# Nanobody substitutions against very short patch repair endonuclease

Target, very short patch repair endonuclease from Pseudomonadota: MPDVVDAATRSRMMSGIRGKNTKPEMLLRRGLHARGLRYRLHARDLPGSPDMVFPARRAVLFVHGCFWHGHDCHLFRMPGSRPDFWRTKIERNREVDRRAVDALREAGWRVAVVWECALKGRTRRDPDAVLDACALWAREGGDWLEIRGRDE

Starting nanobody (VHH): EVQLLESGGGLVQPGGSLRLSCAASGFTFSKYAMSWVRQAPGKGPEWVSGINNDGTIFYYARSVKGRFTISRDNSKNTLYLQMNSLRAEDTAVYYCARIKNVADLLRNIINYDYRGQGTLVTVSS

Modelled complex:
């Protein structure tokens, strides 16, 4: 049976697999837009393809899935099936993340990371509090911001 | 009365590591954001890192990101700074500081209501 999925549809499917346009990402995008921030999405010309780019403020924001990026939190569980495959994959993703952040810093970008565990599940923070912190940081903030979920 | 007592400073070679501690007393530690501020000889104060009250929001100065890690243990009323890959430019007196307004941490504005007496870190070959 031929593959009838066009390139745009396949790209959207792969975005879900790669953590693009996720529910936590959409929450941040919509909330920051409602707060009047202007940004570009998924800039492929920048290291790590940040989820949001604020060019006038030389700032980028990543929304990281905790499993995909190997975050040390309750949302990260090494799969029981094929653990060596997943360990290698996640370690590669962490290395790619580190290189992207280093390159962004060398080019003078301010970087924020918001972890999935801050936005969903039992450790989620108040979404307005996360949005307010991100907005304040984007407008006026310093070099590095990181937000994770609350402890159990 | 609020007290912040830093320890863990010393002389270390470039590339080395130190762990700073700050023992807090006289206030409900778990209700306050905390920070490390450093002041090198002849220079103004500089934010090094900050952490909110429950340890879910972290700030790092560009010069230390990837090398320093802030943490806190609210059950021990203690703030920590793990410093790795130390460089000569990290030489400074390091102060533990209580942040009056968490928005200042997010704005990279040095505005604290209490700080300790500091601990000296010297990085020299």
């Amino acid at each position: 049976m031929p593959d009838v999925v066009d390139a745009a549809t396949r790209s959207r499917m792969m975005s879900g697999i790669r953590g693009k346009n996720t529910k936590p990402e959409m929450l941040l995008r919509r909330g920051l837009h409602a707060r009047g921030l202007r940004y570009r999405l998924h800039a492929r010309d920048l290291p790590g393809s940040p989820d949001m780019v604020f060019p006038a403020r030389r700032a980028v924001l990543f929304v990281h899935g905790c499993f995909w990026h190997g975050h040390d939190c309750h949302l990260f569980r090494m799969p029981g099936s094929r653990p060596d495959f997943w360990r290698t994959k996640i370690e590669r993703n962490r290395e790619v993340d580190r290189r992207a952040v280093d390159a962004l810093r060398e080019a003078g970008w301010r970087v924020a990371v918001v972890w999935e565990c801050a936005l969903k599940g039992r450790t989620r923070r108040d979404p307005d509090a996360v949005l307010d912190a991100c907005a304040l940081w984007a407008r006026e903030g310093g070099d590095w911001l990181e937000i994770r979920g609350r402890d159990e | 009365e609020v007290q912040l007592l830093e320890s863990g400073g010393g002389l270390v070679q470039p590339g080395g590591s130190l762990r700073l501690s700050c023992a807090a007393s006289g206030f409900t530690f778990s209700k306050y954001a905390m920070s490390w501020v450093r002041q090198a000889p002849g220079k103004g104060p500089e934010w090094v890192s900050g952490i909110n009250n429950d340890g879910t929001i972290f700030y790092y100065a560009r010069s230390v990101k990837g090398r320093f890690t802030i943490s806190r243990d609210n059950s021990k009323n203690t703030l920590y700074l793990q410093m790795n890959s130390l460089r000569a430019e990290d030489t400074a007196v390091y102060y533990c500081a209580r942040i009056k307004n968490v928005a200042d941490l997010l704005r990279n504005i040095i505005n604290y209501d209490y700080r300790g007496q500091g601990t000296l870190v010297t990085v020299s070959s």

In the starting design, the binder's CDR2 ran along the target strand at Glu146 and Ile147 and reached Arg125, Arg148 and Arg150. Framework residues met target Arg105, Asp143 and Trp144, while CDR3 lay against the target helix bearing Ala133, Leu136 and Glu140. Numbering is sequential along each chain and follows no antibody scheme. All structures and binding effects here were computed, so they are plausible estimates rather than measurements.

## Asparagine 52 to proline

In our computational screen, asparagine 52 to proline was predicted to weaken binding relative to the template (the best design so far, initially the starting sequence). Asn52 in CDR2 had only grazed target Arg125, and the mutant could not be placed reliably. Proline may have strained the loop backbone.

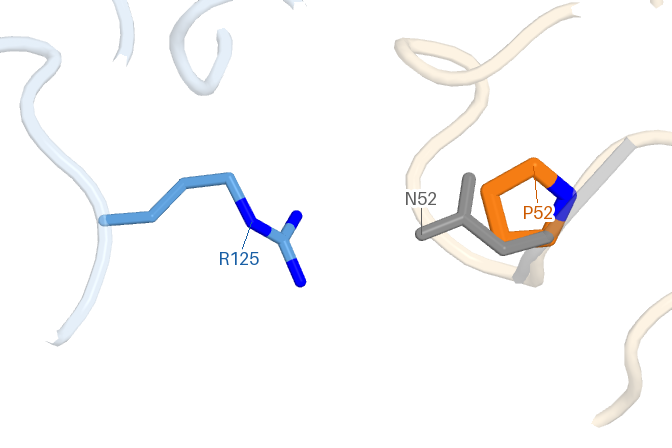
Asparagine 52 (gray) to proline (orange), overlaid on the template's pose, with target Arg125 (blue). Only one of the repeated predictions is pictured each time, with dashes for its possible hydrogen bonds; the description keeps to bonds found in a majority of the models.

## Isoleucine 57 to leucine

With isoleucine 57 changed to leucine, predicted engagement of the target waned. Ile57 in CDR2 had rested against target Arg125 and Ile147. The mutant's pose was uncertain, but since leucine differs only in branching, shape probably mattered here.

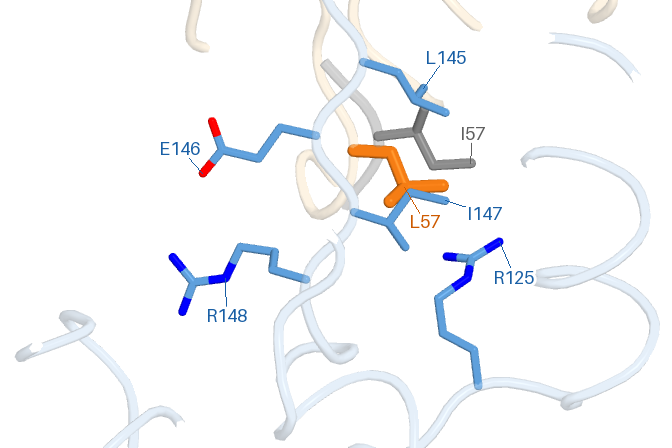
Isoleucine 57 to leucine, overlaid on the template's pose, with target Arg125 and Ile147.

## Leucine 106 to tyrosine

For leucine 106 to tyrosine, computed affinity declined from the template. Leu106 in CDR3 had touched Ala133 and Leu136 on the target helix. No dependable pose emerged, and the aromatic ring may have been too bulky for this nonpolar patch.

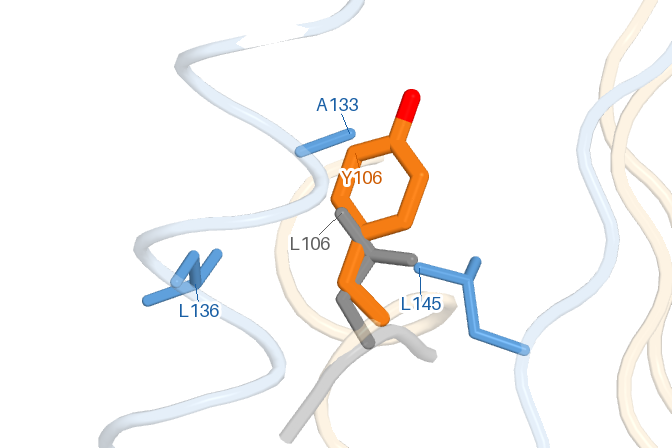
Leucine 106 to tyrosine, with target Ala133, Leu136 and Leu145.

## Asparagine 108 to glutamine

Asparagine 108 to glutamine was predicted to weaken binding. Asn108 in CDR3 had lain against target Gly142. A longer amide may have fitted poorly beside that loop, although the mutant's placement was unresolved.

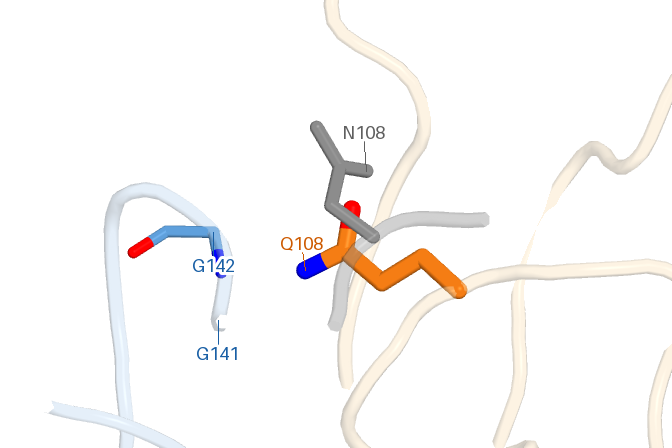
Asparagine 108 to glutamine, with target Gly141 and Gly142.

## Alanine 103 to serine

Modelled engagement fell with alanine 103 to serine. Ala103 in CDR3 had just brushed target Leu136. The mutant had no clear pose, but a hydroxyl would plausibly be a poor partner for that hydrophobic side chain.

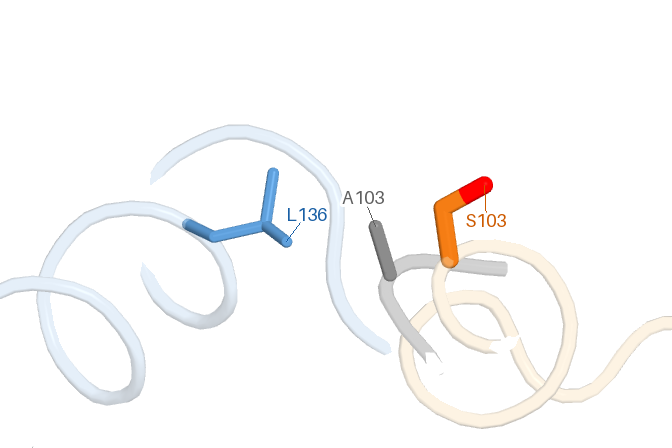
Alanine 103 to serine, with target Leu136.

## Arginine 107 to leucine

Expected affinity for arginine 107 to leucine was below the template's. Arg107 in CDR3 had formed a salt bridge with target Glu140. Leucine cannot pair with a carboxylate, which probably explained the decline, though the mutant's own contacts were uncertain.

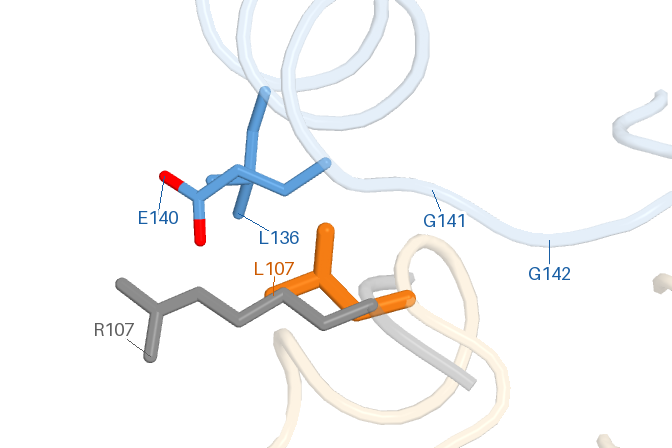
Arginine 107 to leucine, overlaid on the template's pose, with target Leu136 and Glu140.

## Threonine 56 to glutamine

Threonine 56 to glutamine was predicted to reduce binding. Thr56 in CDR2 had hydrogen-bonded to target Arg125, paired backbones with Arg148 and touched Arg150. The mutant lacked a trustworthy pose. A short hydroxyl side chain may have suited this arginine cluster better.

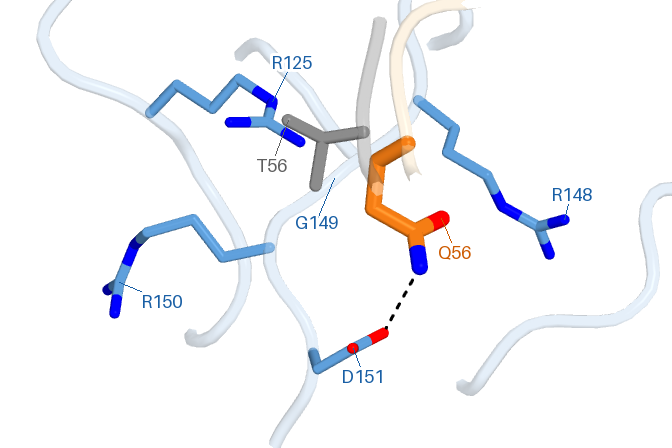
Threonine 56 to glutamine, with target Arg125, Arg148 and Arg150.

## Isoleucine 57 to tyrosine

Predicted engagement by the isoleucine 57 to tyrosine mutant waned. The template's contacts with target Arg125 and Ile147 gave way to an ill-defined pose. Like leucine, a large ring seemed an unsuitable shape for this spot.

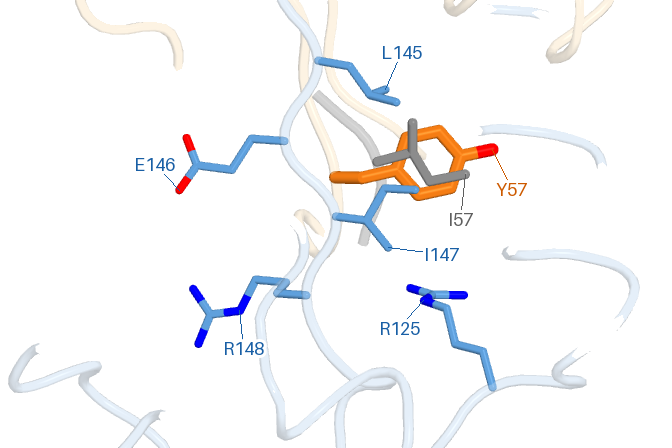
Isoleucine 57 to tyrosine, with target Arg125 and Ile147.

## Leucine 106 to valine

Leucine 106 to valine brought a large improvement in computed affinity, and this mutant became the template. Valine kept the contact with target Leu136, exchanged Ala133 for Trp137 and gained a backbone hydrogen bond with Gly142. The smaller side chain may have let the CDR3 backbone approach the target.

Elsewhere, binder Asp54 lost its salt bridge to target Arg125, and binder Asn108 eased off Gly142. Binder Arg62 lost a backbone hydrogen bond to target Asp143 and came near the like-charged Arg105. The new fit apparently outweighed these costs.

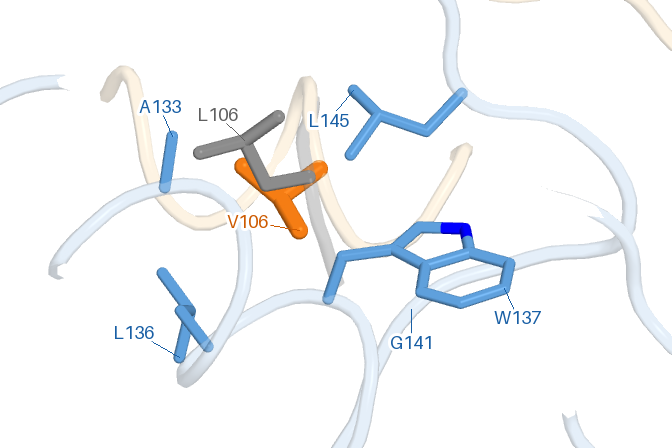
Leucine 106 to valine, with target Ala133, Leu136 and Trp137.

## Phenylalanine 58 to leucine and alanine 103 to leucine

Together, phenylalanine 58 to leucine and alanine 103 to leucine were predicted to strengthen binding, and both entered the template. In CDR2, Leu58 kept the backbone hydrogen bond and packing with target Glu146 but no longer reached Arg148. Leu103 settled against target Leu136, which alanine had scarcely met, while binder Val106 lost touch with Trp137. Better hydrophobic cover of Leu136 was a plausible cause, but neither substitution was tested alone.

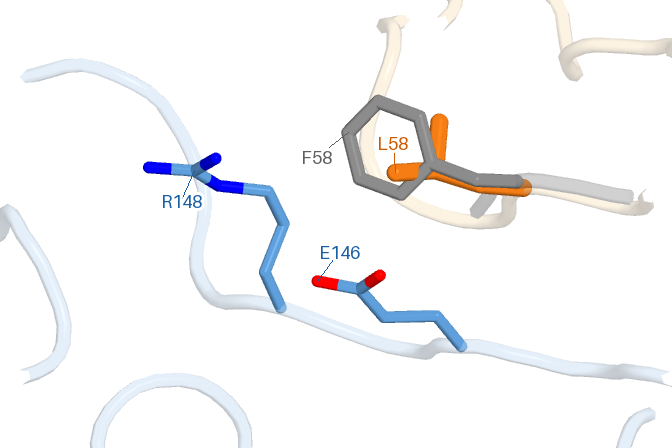
Phenylalanine 58 to leucine, with target Glu146 and Arg148.

## Asparagine 101 to aspartate and asparagine 108 to glutamine

With asparagine 101 to aspartate and asparagine 108 to glutamine, modelled engagement dropped sharply. In CDR3, Asn101 had made no lasting target contact, and Asn108 had only skimmed target Gly142 and Asp143. The mutant could not be positioned with confidence. These sparse contacts did not explain the loss, and each substitution's share was unknown.

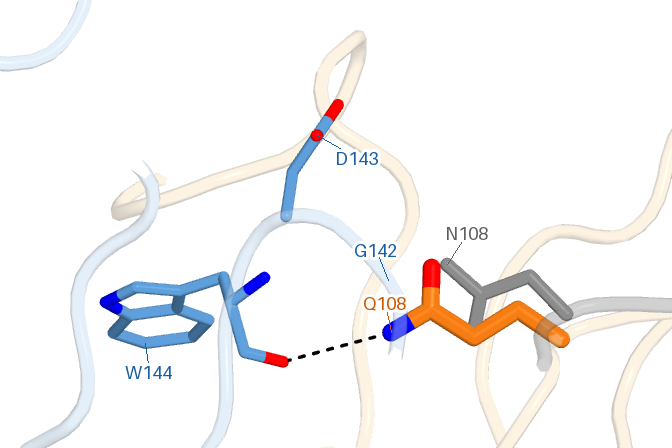
Asparagine 108 to glutamine, with target Gly142, Asp143 and Trp144.

## Threonine 56 to glutamine, on the Leu58, Leu103 and Val106 template

Predicted affinity for threonine 56 to glutamine fell far below this template's. Glutamine kept the packing against the target's arginine cluster and the backbone bond with Arg148. It added contact with target Gly149 and a hydrogen bond to Asp151, and binder Asp54 regained its salt bridge. However, threonine's hydrogen bond to target Arg125 was gone. That bond, or threonine's compact shape, may have been worth more than all the additions.

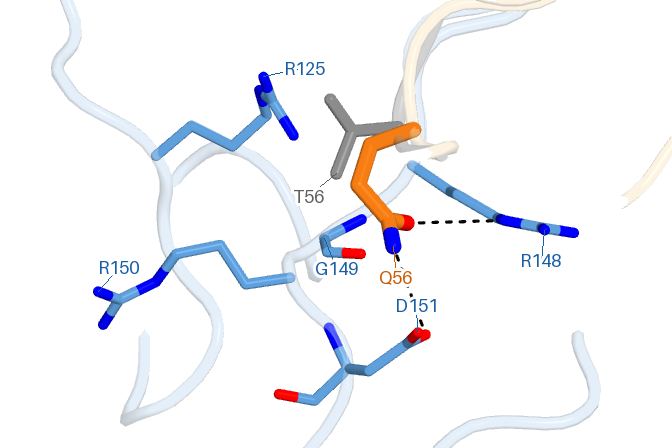
Threonine 56 to glutamine, with target Arg125, Arg148, Gly149, Arg150 and Asp151.

## Tyrosine 59 to tryptophan

Tyrosine 59 to tryptophan was predicted to weaken binding greatly. Tyr59 in CDR2 had leaned on target Leu145. The mutant gave no reliable pose, perhaps because the larger indole crowded the target strand.

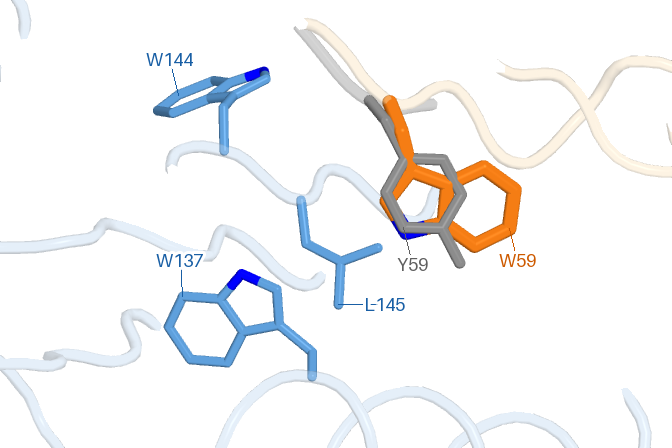
Tyrosine 59 to tryptophan, with target Trp137, Trp144 and Leu145.

## Valine 106 to tyrosine

Computed engagement waned steeply with valine 106 to tyrosine. Val106 had contacted target Leu136 and bonded to the Gly142 backbone, whereas the mutant's placement was doubtful. As with the earlier tyrosine here, excess bulk was a likely cause.

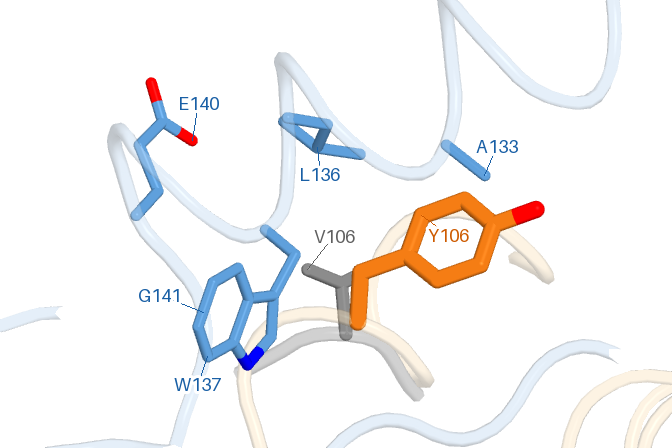
Valine 106 to tyrosine, with target Ala133, Leu136 and Trp137.

## Aspartate 54 to asparagine and leucine 58 to threonine

Aspartate 54 to asparagine with leucine 58 to threonine gave a large decline in expected affinity. In CDR2, Asp54 had sat at the fringe of target Arg125 and Arg150, and Leu58 had paired with Glu146. The mutant's pose was unsettled. Removing a negative charge near the arginines, shrinking the nonpolar side chain at 58, or both could have been responsible.

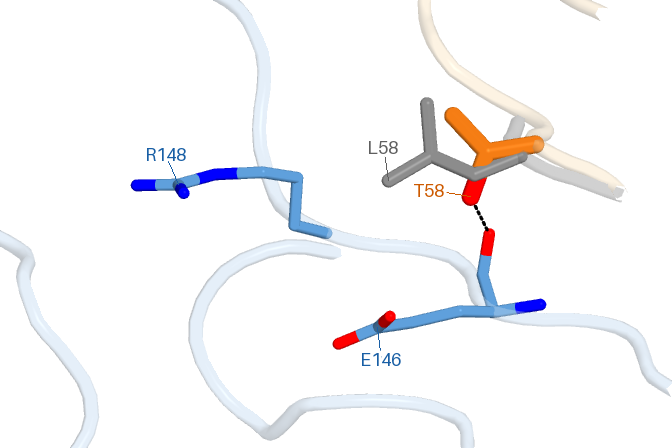
Leucine 58 to threonine, with target Glu146 and Arg148.

## Isoleucine 57 to glutamate

Isoleucine 57 to glutamate was predicted to strengthen binding and was carried into the template. Glutamate gave up the contact with target Ile147 but stayed against Arg125 and formed a salt bridge with it. Binder Val106 also regained contact with target Trp137. A complementary charge apparently repaid the loss of isoleucine's fit, something leucine and tyrosine could not offer.

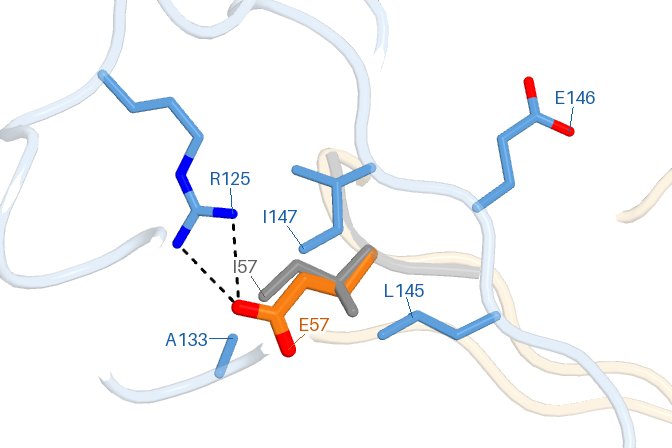
Isoleucine 57 to glutamate, with target Arg125 and Ile147.

## Valine 106 to tyrosine, on the Glu57 template

Predicted engagement by the valine 106 to tyrosine mutant fell markedly. Tyrosine retained the contact with target Leu136 and the backbone bond with Gly142 but lost Trp137. This suggested that the backbone bond alone was not enough, and that a compact side chain fitted the helix better.

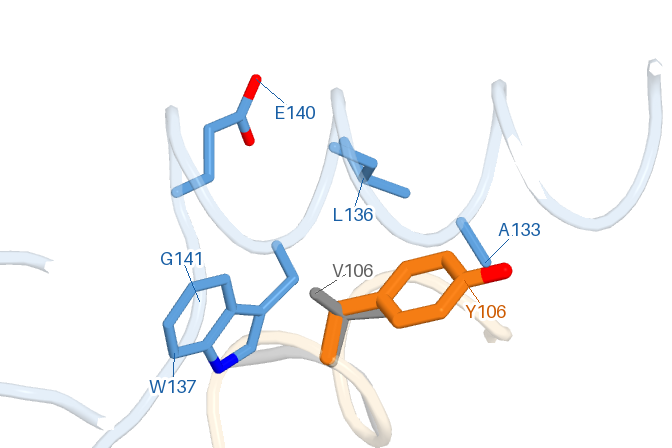
Valine 106 to tyrosine, with target Leu136, Trp137 and Glu140.

## Asparagine 108 to glycine

For asparagine 108 to glycine, computed affinity showed no clear departure from the template, which was retained. Asparagine's faint contacts with target Gly142 and Asp143 disappeared, while binder Arg62 recovered a backbone hydrogen bond to Asp143. The side chain at 108 seemed dispensable, even though lengthening it had been unfavorable.

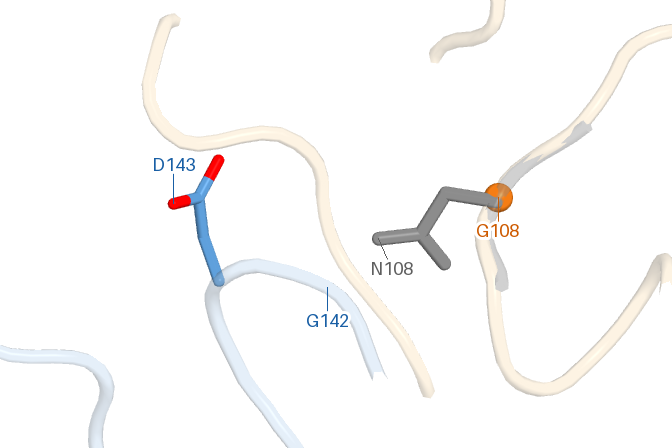
Asparagine 108 to glycine, with target Gly142 and Asp143.

## The best design and what the predictions favored

The best design combined isoleucine 57 to glutamate, phenylalanine 58 to leucine, alanine 103 to leucine and leucine 106 to valine. Its interface was modelled with confidence, and it was predicted to bind far better than the starting nanobody.

Final sequence: EVQLLESGGGLVQPGGSLRLSCAASGFTFSKYAMSWVRQAPGKGPEWVSGINNDGTELYYARSVKGRFTISRDNSKNTLYLQMNSLRAEDTAVYYCARIKNVLDLVRNIINYDYRGQGTLVTVSS

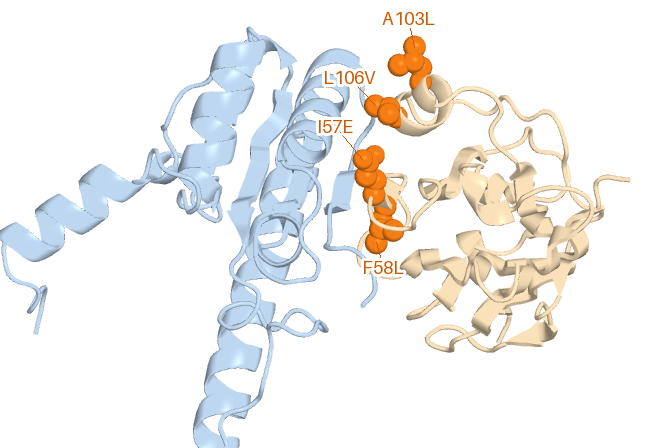
The final complex, with the target in pale blue, the binder in pale orange and the substituted side chains as orange spheres.

The predictions favored a binder that paired its backbone with the target's, through Thr56 to Arg148, Leu58 to Glu146, Tyr60 to Trp144 and Val106 to Gly142. Target Arg125 was best met by a short hydroxyl side chain at binder position 56 and a carboxylate at 57. Along the strand, binder Tyr59 covered target Leu145. Framework Arg62 and Lys65 also made contacts but were never varied.

At the target helix, the predictions favored a small, branched hydrophobic residue at binder position 106, against Leu136 and Trp137, and a positive charge at 107, opposite Glu140. Leucines at 58 and 103 were supported only as a pair.

They disfavored larger rings at 57, 59 and 106, proline at 52, leucine at 57 or 107, serine at 103, and glutamine at 56 or 108. Matching size and charge appeared to matter more than adding contacts.